# An antibody against a regulator of competence-specific genes

The surface our antibody covers is a patch of helices with a loop running between them, mixing hydrophobic side chains, charged groups and exposed backbone. It belongs to a regulator of competence-specific genes from Comamonadaceae.

Here is the target, possibly one domain of the full protein: MTPPPASLPGLDPLARHMLARAGIHSLQELRALGSVEAYVRAQAANVHVGLPLLWSLEAVLTGQPWRQVEREHRARLLRALACTPRQACARTSKTIAARA

And here is the starting antibody, a pair of variable domains: VH: DVQLQESGPSLVKPSQTLSLTCSVTGDLIIFIGWSWIRKFPGNRLEYMGFVNVRGRTFYNPSLKSRISITRDTSKNQYYLDLNSVTTEDTATYYCANSIFEYWGQGTLVTVSA VL: DIVLTQSPATLSVTPGNSVSLSCRASQSDIRLLHWYQQKSHESPRLLIKYASQRQSGIPSRFSGSGSGTDFTLSINSVETEDFGMYFCQQAETRNLTFGGGTKLEIK

In silico complex, binder last:
């Protein structure tokens, strides 16, 4: 029972529900995947998934408030999201910079 | 400020392919999923499908053999192709983001000989 | 497919009165249930997400409740701009479905 007083503390029940549908049930699983891959899996399993989930996942992993993650880590996380394992980053640095 | 705009023909003949474009401004399409929805005469809404953050798609099974959703990340656009249309495909077509917070204005497509 | 049954089909109301719109799901344990308003000649507008969370910018007279199979959209003190169509939607599966809608019209 140690991993979950709320199996994914720092996430509201709806976020936990969407992660469960993607096969992510614990902080240990989330930590193993990282925030970006967990977000991609959540998007694959659910339609109603937006960037606030990505901020919240990173927030859980780093112990920071999610608004701080959005302010301070947005560009890094979006850059990581734009990359795929099979290809280098698909978006130009100019496009990512304009968003950051 | 995110804006979506559908574009494409308003009239399509039976058996042809209906092709629509959704142009997105104010956000990049690679960071969330994007959907197509249509509204038939009589106010019935039908979810058609989406394309996700990695370009993978899901299609409504009732449309699976006829529908294609694609995107062009360099133009920040995504597309609907619906093959072999009939008059039953007459509807107003909407693009929307995956959380349905932002919708295009809708475009009426009439399928008629 | 998850079928959403909305009732009533049409609801006539005098502005200032309160109403409740029903959405019943054919499958239990629905958590991703959303409500939309669509006025004539407009796109759908998200009102309530996840059964009960009001979307930013939506007036407080709109509220959602329910869980499992039975969901309600409540409008306290209906205003003239509230007339139009209301749809529920489930996103519990990737094959999203909408209810048939309730038309809210002036009495």
């Amino acid at each position: 029972m140690t991993p979950p007083p709320a199996s994914l503390p720092g996430l509201d029940p709806l976020a936990r529900h969407m992660l469960a549908r993607a096969g992510i049930h614990s902080l240990q699983e989330l930590r193993a995947l990282g925030s970006v891959e967990a977000y991609v899996r959540a998007q694959a399993a659910n339609v109603h998934v937006g960037l606030p989930l990505l901020w919240s996942l990173e927030a859980v992993l780093t112990g920071q408030p999610w608004r701080q993650v959005e302010r301070e880590h947005r560009a890094r996380l979006l850059r990581a999201l734009a990359c795929t394992p099979r290809q280098a980053c698909a978006r130009t640095s100019k496009t990512i910079a304009a968003r950051a | 400020d995110v804006q979506l705009q559908e574009s494409g023909p308003s009239l399509v003949k039976p058996s042809q392919t209906l092709s629509l474009t959704c142009s997105v401004t104010g956000d990049l399409i690679i960071f969330i999923g994007w959907s197509w929805i249509r509204k038939f005469p009589g106010n019935r809404l039908e979810y058609m499908g989406f394309v996700n953050v990695r370009g993978r798609t899901f299609y409504n099974p009732s449309l699976k053999s006829r529908i294609s959703i694609t995107r062009d990340t360099s133009k920040n656009q995504y597309y609907l192709d619906l093959n072999s249309v009939t008059t039953e495909d007459t509807a107003t077509y909407y693009c929307a983001n995956s959380i349905f917070e932002y919708w295009g204005q809708g475009t009426l497509v009439t399928v008629s000989a | 497919d998850i079928v959403l049954t909305q009732s009533p089909a049409t609801l006539s109301v005098t502005p200032g009165n309160s109403v409740s719109l029903s959405c019943r799901a054919s499958q239990s344990d629905i958590r991703l249930l959303h409500w939309y308003q669509q006025k004539s000649h407009e796109s759908p507008r998200l009102l309530i997400k996840y059964a009960s969370q009001r979307q930013s910018g939506i007036p407080s007279r709109f509220s959602g409740s329910g869980s499992g199979t039975d969901f309600t959209l409540s409008i306290n003190s209906v205003e003239t701009e509230d007339f139009g169509m209301y749809f529920c939607q489930q996103a519990e599966t990737r094959n999203l479905t909408f209810g048939g809608g309730t038309k809210l019209e002036i009495k």

Every structure here, and every verdict on binding, is computed rather than measured. I call antibody residues heavy or light and number them sequentially along each chain; all other residues are the target's. Each variant makes one substitution in the running best, initially the starting design, and only improvements carry forward.

## Around the target's central loop

We begin with asparagine in place of heavy Ser35, which is predicted to leave binding about unchanged. Both small polar side chains only graze target Val47, and although hydrogen bonds shift elsewhere, the serine stays.

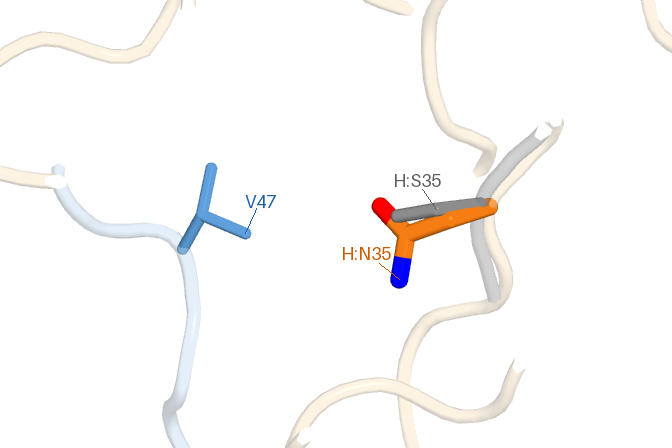
Asparagine (orange) in place of heavy Ser35 (gray), with target Val47 in blue. Each close-up shows one of several predicted models, with close polar atoms joined by dashes; the text counts only contacts that most of the models share.

The variant with phenylalanine in place of light Arg94 is expected to underperform the running best. The arginine, in the third light loop, hydrogen-bonds to the backbone of target Ala44 and rests against Ala45 and Val47. Phenylalanine's ring cannot donate that bond and finds no lasting contact, which probably explains the loss.

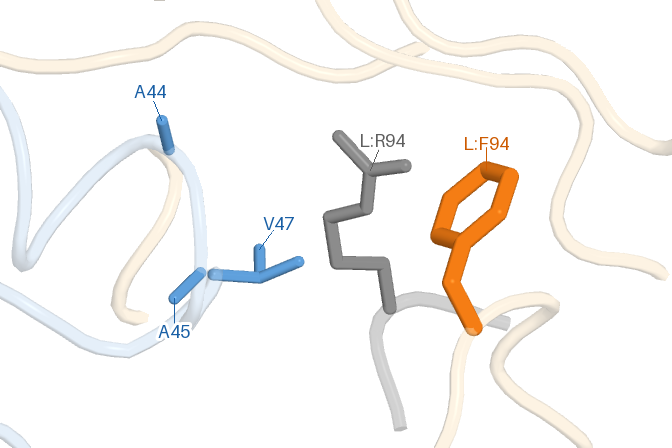
Phenylalanine in place of light Arg94, with target Ala44, Ala45 and Val47.

Our calculations indicate that asparagine in place of heavy Gly33 favors complex formation. Glycine, in the first heavy loop, only brushes target Gln43. Asparagine lies against it and hydrogen-bonds to the backbone of Gln43, Asn46 and Val47. An amide can both donate and accept hydrogen bonds, which seems to suit backbone exposed where a helix becomes a loop. This variant becomes the running best.

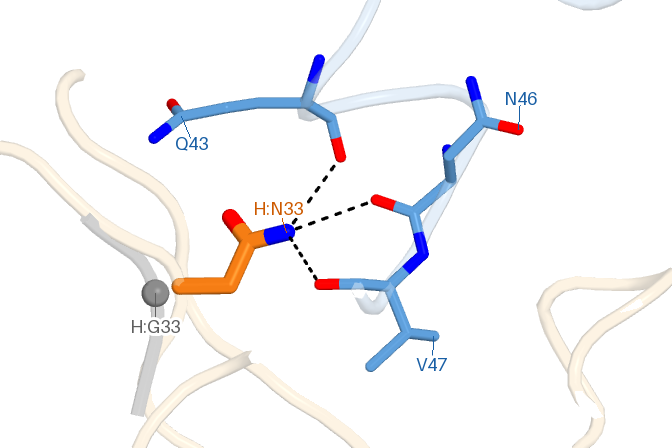
Asparagine in place of heavy Gly33, with target Gln43, Asn46 and Val47.

## The second and third heavy loops

With serine in place of heavy Arg54, the modelled variant performs worse than the running best. Arginine forms a salt bridge with target Glu37, leans on Val40 and Thr84, and hydrogen-bonds to the backbone of Leu81. Serine, uncharged and apparently too short, merely skims this surface, so arginine remains.

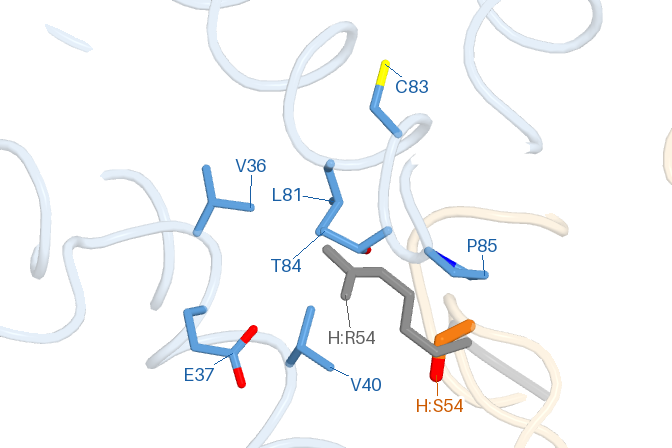
Serine in place of heavy Arg54, with target Glu37, Val40, Leu81 and Thr84.

Compared with the running best, the binder carrying methionine in place of heavy Ser98 shows a predicted loss of affinity. Serine hydrogen-bonds to target His48 through its own backbone, and its hydroxyl bonds to the backbone of Val49. Methionine lies against His48, Val49 and Gly50 but makes neither bond. Hydrophobic bulk looks like a poor trade here, and we keep serine.

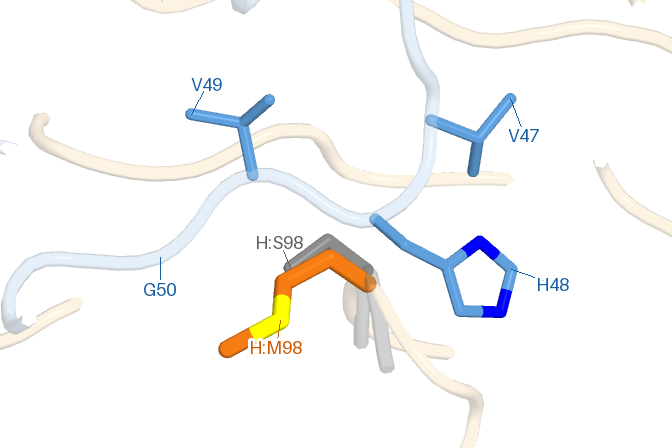
Methionine in place of heavy Ser98, with target His48, Val49 and Gly50.

## The third light loop

Tyrosine in place of light Arg94 is predicted to make a far poorer binder than the running best. Arginine here bonds to the backbone of target Ala44 and touches Ala45. The tyrosine variant cannot be placed reliably on the target, so we have no new contacts to interpret. Taken with phenylalanine, it suggests that aromatic rings cannot stand in for this flexible, charged donor, which stays.

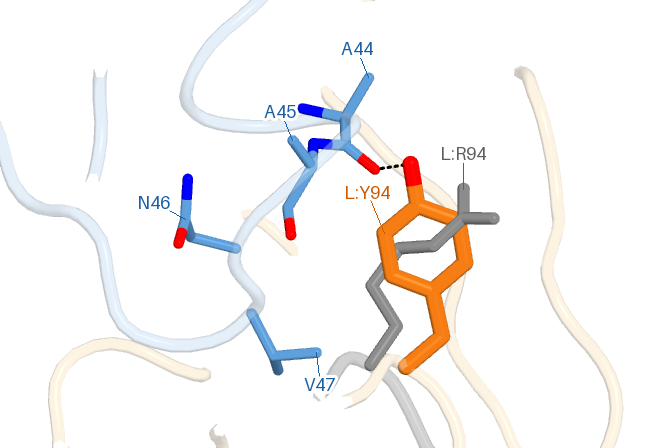
Tyrosine in place of light Arg94, with target Ala44, Ala45, Asn46 and Val47.

The binder with serine in place of light Thr93 is expected to roughly match the running best. Either residue makes only glancing contact with target Arg21, so threonine's methyl group appears to matter little. The substitution is set aside.

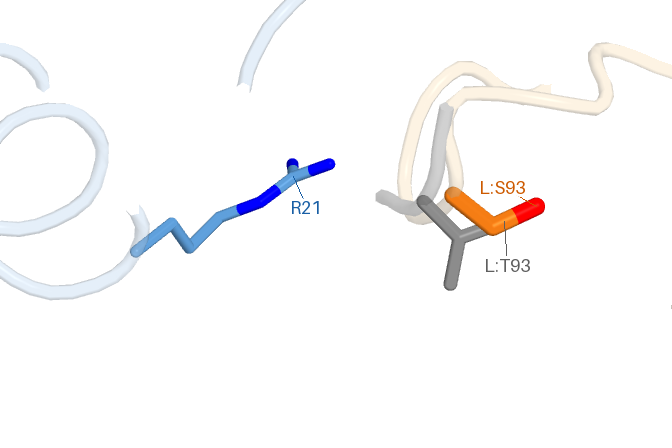
Serine in place of light Thr93, with target Arg21.

Glycine in place of light Thr93, our calculations indicate, favors formation of the complex. Where threonine only grazes target Arg21, glycine makes a backbone-to-backbone hydrogen bond with Val47. Target His48 also gains packing from light Leu32 and light Tyr50, and a bond from the backbone of heavy Ile99, though heavy Phe31 loses one to target Gln43. Since serine brings no such benefit, glycine's backbone freedom or its lack of a side chain may allow a closer fit. This is our new running best.

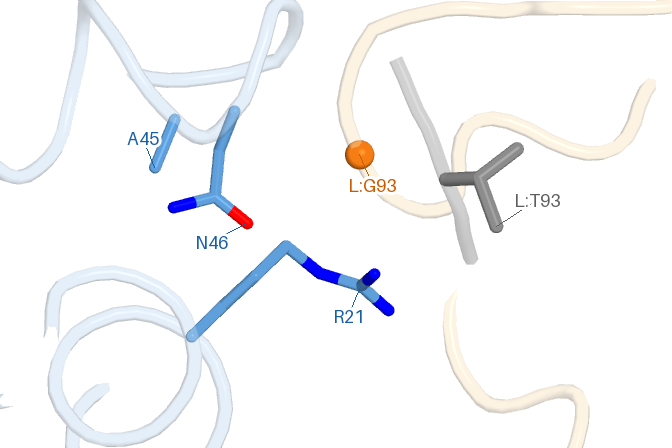
Glycine in place of light Thr93, with target Arg21, Ala45 and Asn46.

## Beside the target's histidines

With valine in place of heavy Ile99, the modelled variant performs on par with the running best. Both branched residues sit against target His48 and bond to it through their backbone. Isoleucine's extra carbon seems dispensable, but without a gain we retain it.

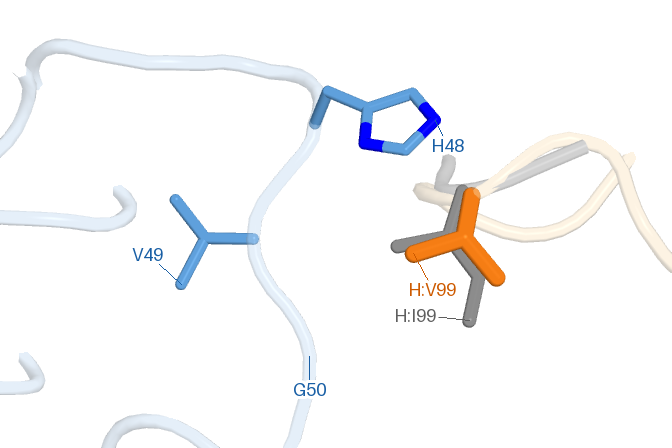
Valine in place of heavy Ile99, with target His48, Val49 and Gly50.

The binder carrying alanine in place of light Glu92 shows a large predicted loss of affinity against the running best. Glutamate hydrogen-bonds to target His17 and forms a salt bridge with Arg21, a helical turn away. Alanine does neither, and contacts around target His48 fall away too. The glutamate, which we keep, may therefore steady the neighboring interface as well.

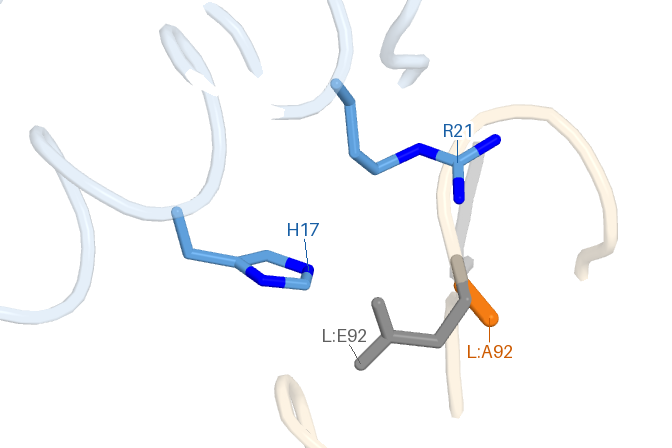
Alanine in place of light Glu92, with target His17 and Arg21.

## Along the flanking helices

Alanine in place of heavy Val53 is predicted to leave binding much like that of the running best. The backbone hydrogen bond to target Gln43 survives, while packing against that residue is lost and other contacts rearrange. Valine's bulk appears to contribute little overall, but it stays.

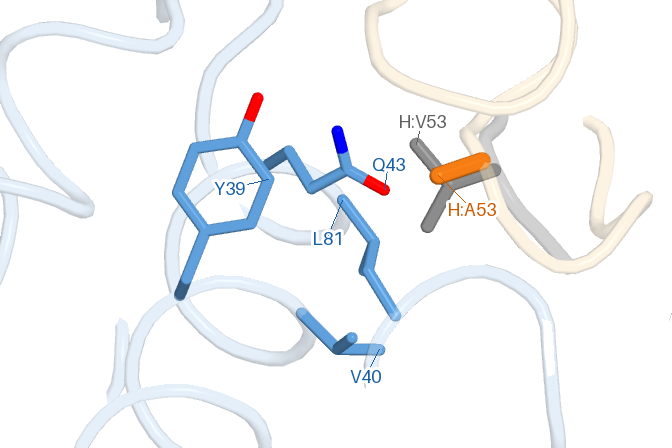
Alanine in place of heavy Val53, with target Val40 and Gln43.

The variant with threonine in place of heavy Ile32 is expected to outbind the running best, and we carry it forward. Both residues only brush target Tyr39, Gly50 and Leu51, and the smaller, more polar threonine also grazes Val49. Heavy Val53 gains packing against target Val40, but that also happens, without benefit, with valine in place of heavy Ile99. The contacts do not explain this improvement.

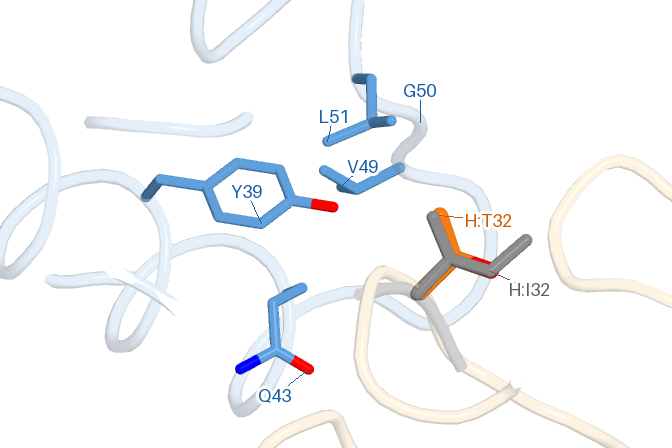
Threonine in place of heavy Ile32, with target Tyr39, Val49, Gly50 and Leu51.

Relative to this running best, the binder carrying lysine in place of light Arg31 shows essentially no change in computed affinity. Both long, positive side chains reach from the first light loop to lie against target His17. They seem interchangeable, and arginine remains.

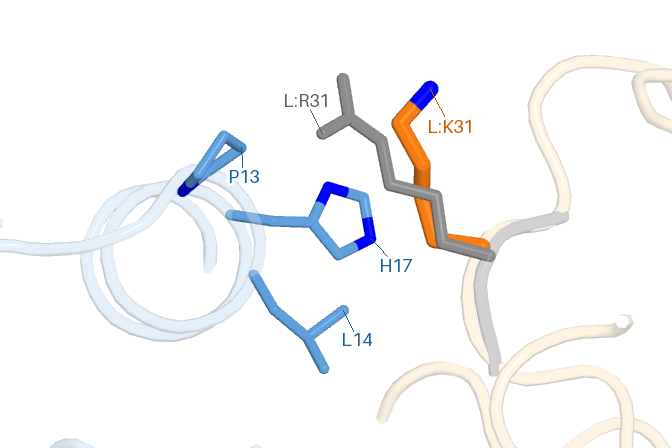
Lysine in place of light Arg31, with target Pro13, Leu14 and His17.

## Across the heavy-chain loops

Our calculations indicate that arginine in place of heavy Ile30 is roughly neutral toward complex formation. Isoleucine's packing against target Ala82 fades to a slight touch, and heavy Phe31 loses contact with target Ile96. Those contacts apparently carry little weight, and the running best stands.

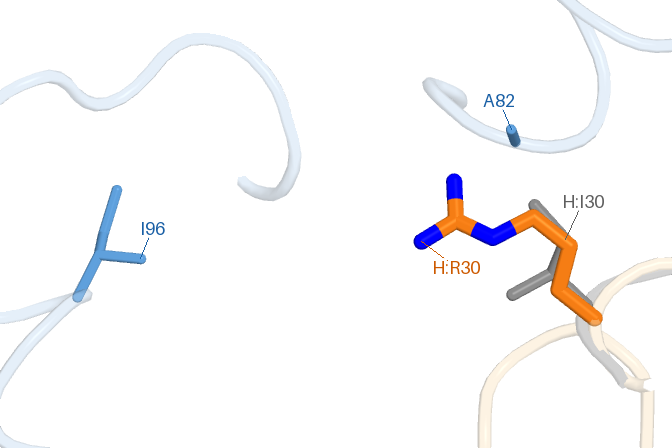
Arginine in place of heavy Ile30, with target Ala82 and Ile96.

With glutamate in place of heavy Arg56, the modelled variant performs about as well as the running best. Arginine has no stable contact, and glutamate scarcely reaches target Ala44, which is probably why reversing the charge matters so little. We keep arginine.

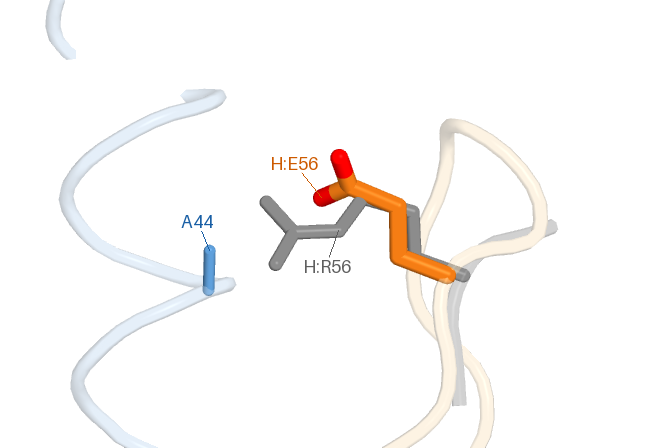
Glutamate in place of heavy Arg56, with target Ala44.

Glutamine in place of heavy Ile99 is predicted to leave the binder about level with the running best. It rests against target His48 as isoleucine does, but loses the backbone hydrogen bond. Together with valine, this suggests a tolerant position, and isoleucine stays.

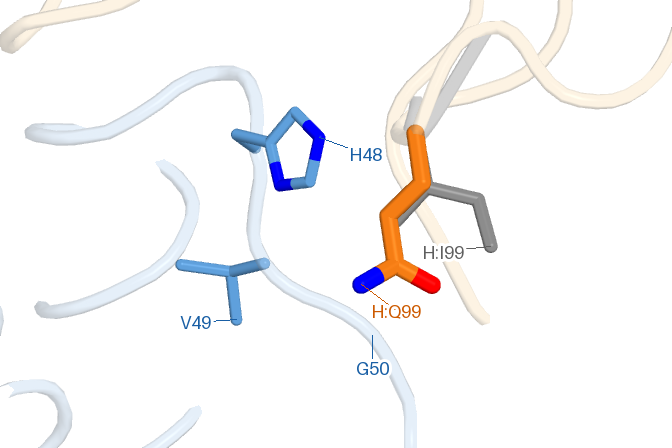
Glutamine in place of heavy Ile99, with target His48, Val49 and Gly50.

The binder with threonine in place of heavy Leu28 is expected to roughly match the running best. Leucine only skims target Thr95, Ile96 and Arg99, and threonine makes no persistent contact. There seems little to lose here, and the substitution is not kept.

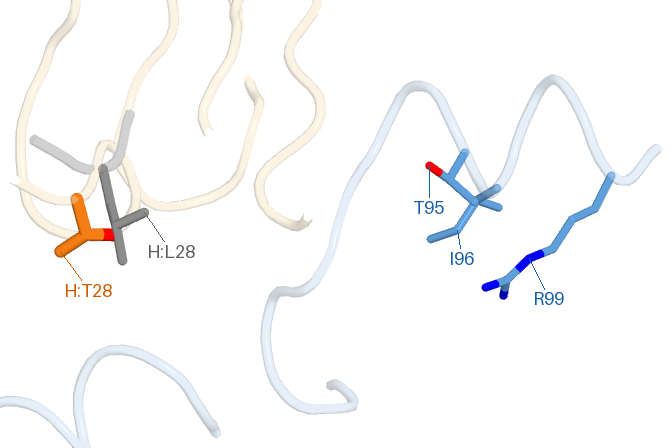
Threonine in place of heavy Leu28, with target Thr95, Ile96 and Arg99.

## The whole interface

The best design overall has asparagine in place of heavy Gly33, glycine in place of light Thr93 and threonine in place of heavy Ile32. It is predicted to bind far better than the start, with a confidently modelled interface.

Here is its sequence: VH: DVQLQESGPSLVKPSQTLSLTCSVTGDLIIFTNWSWIRKFPGNRLEYMGFVNVRGRTFYNPSLKSRISITRDTSKNQYYLDLNSVTTEDTATYYCANSIFEYWGQGTLVTVSA VL: DIVLTQSPATLSVTPGNSVSLSCRASQSDIRLLHWYQQKSHESPRLLIKYASQRQSGIPSRFSGSGSGTDFTLSINSVETEDFGMYFCQQAEGRNLTFGGGTKLEIK

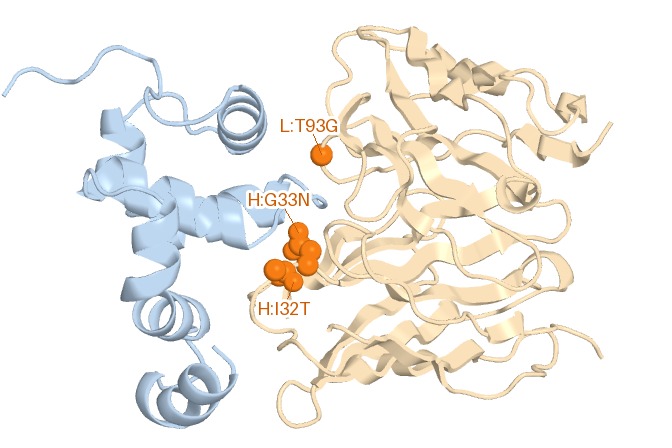
The final complex, with the target pale blue, the binder pale orange and the changed side chains as orange spheres.

So what does this target want? The predictions favor hydrogen bonds to the backbone in and beside its central loop: an amide at heavy 33, a small hydroxyl at heavy 98, glycine at light 93 and arginine at light 94. On the flanks, they favor an acid at light 92, facing target His17 and Arg21, and arginine's reach at heavy 54. They also prefer threonine to isoleucine at heavy 32, for unclear reasons.

Aromatic packing completes the modelled interface, though no variant tests it: heavy Phe31 meets target Leu51, Leu78 and Leu81, while heavy Phe50 and heavy Phe100 meet target Val47. Heavy positions 28, 30, 35, 53, 56 and 99, and light 31, tolerate the substitutions tried. What the predictions discourage is an aromatic ring at light 94, hydrophobic bulk at heavy 98, and a short, uncharged side chain at heavy 54 or light 92.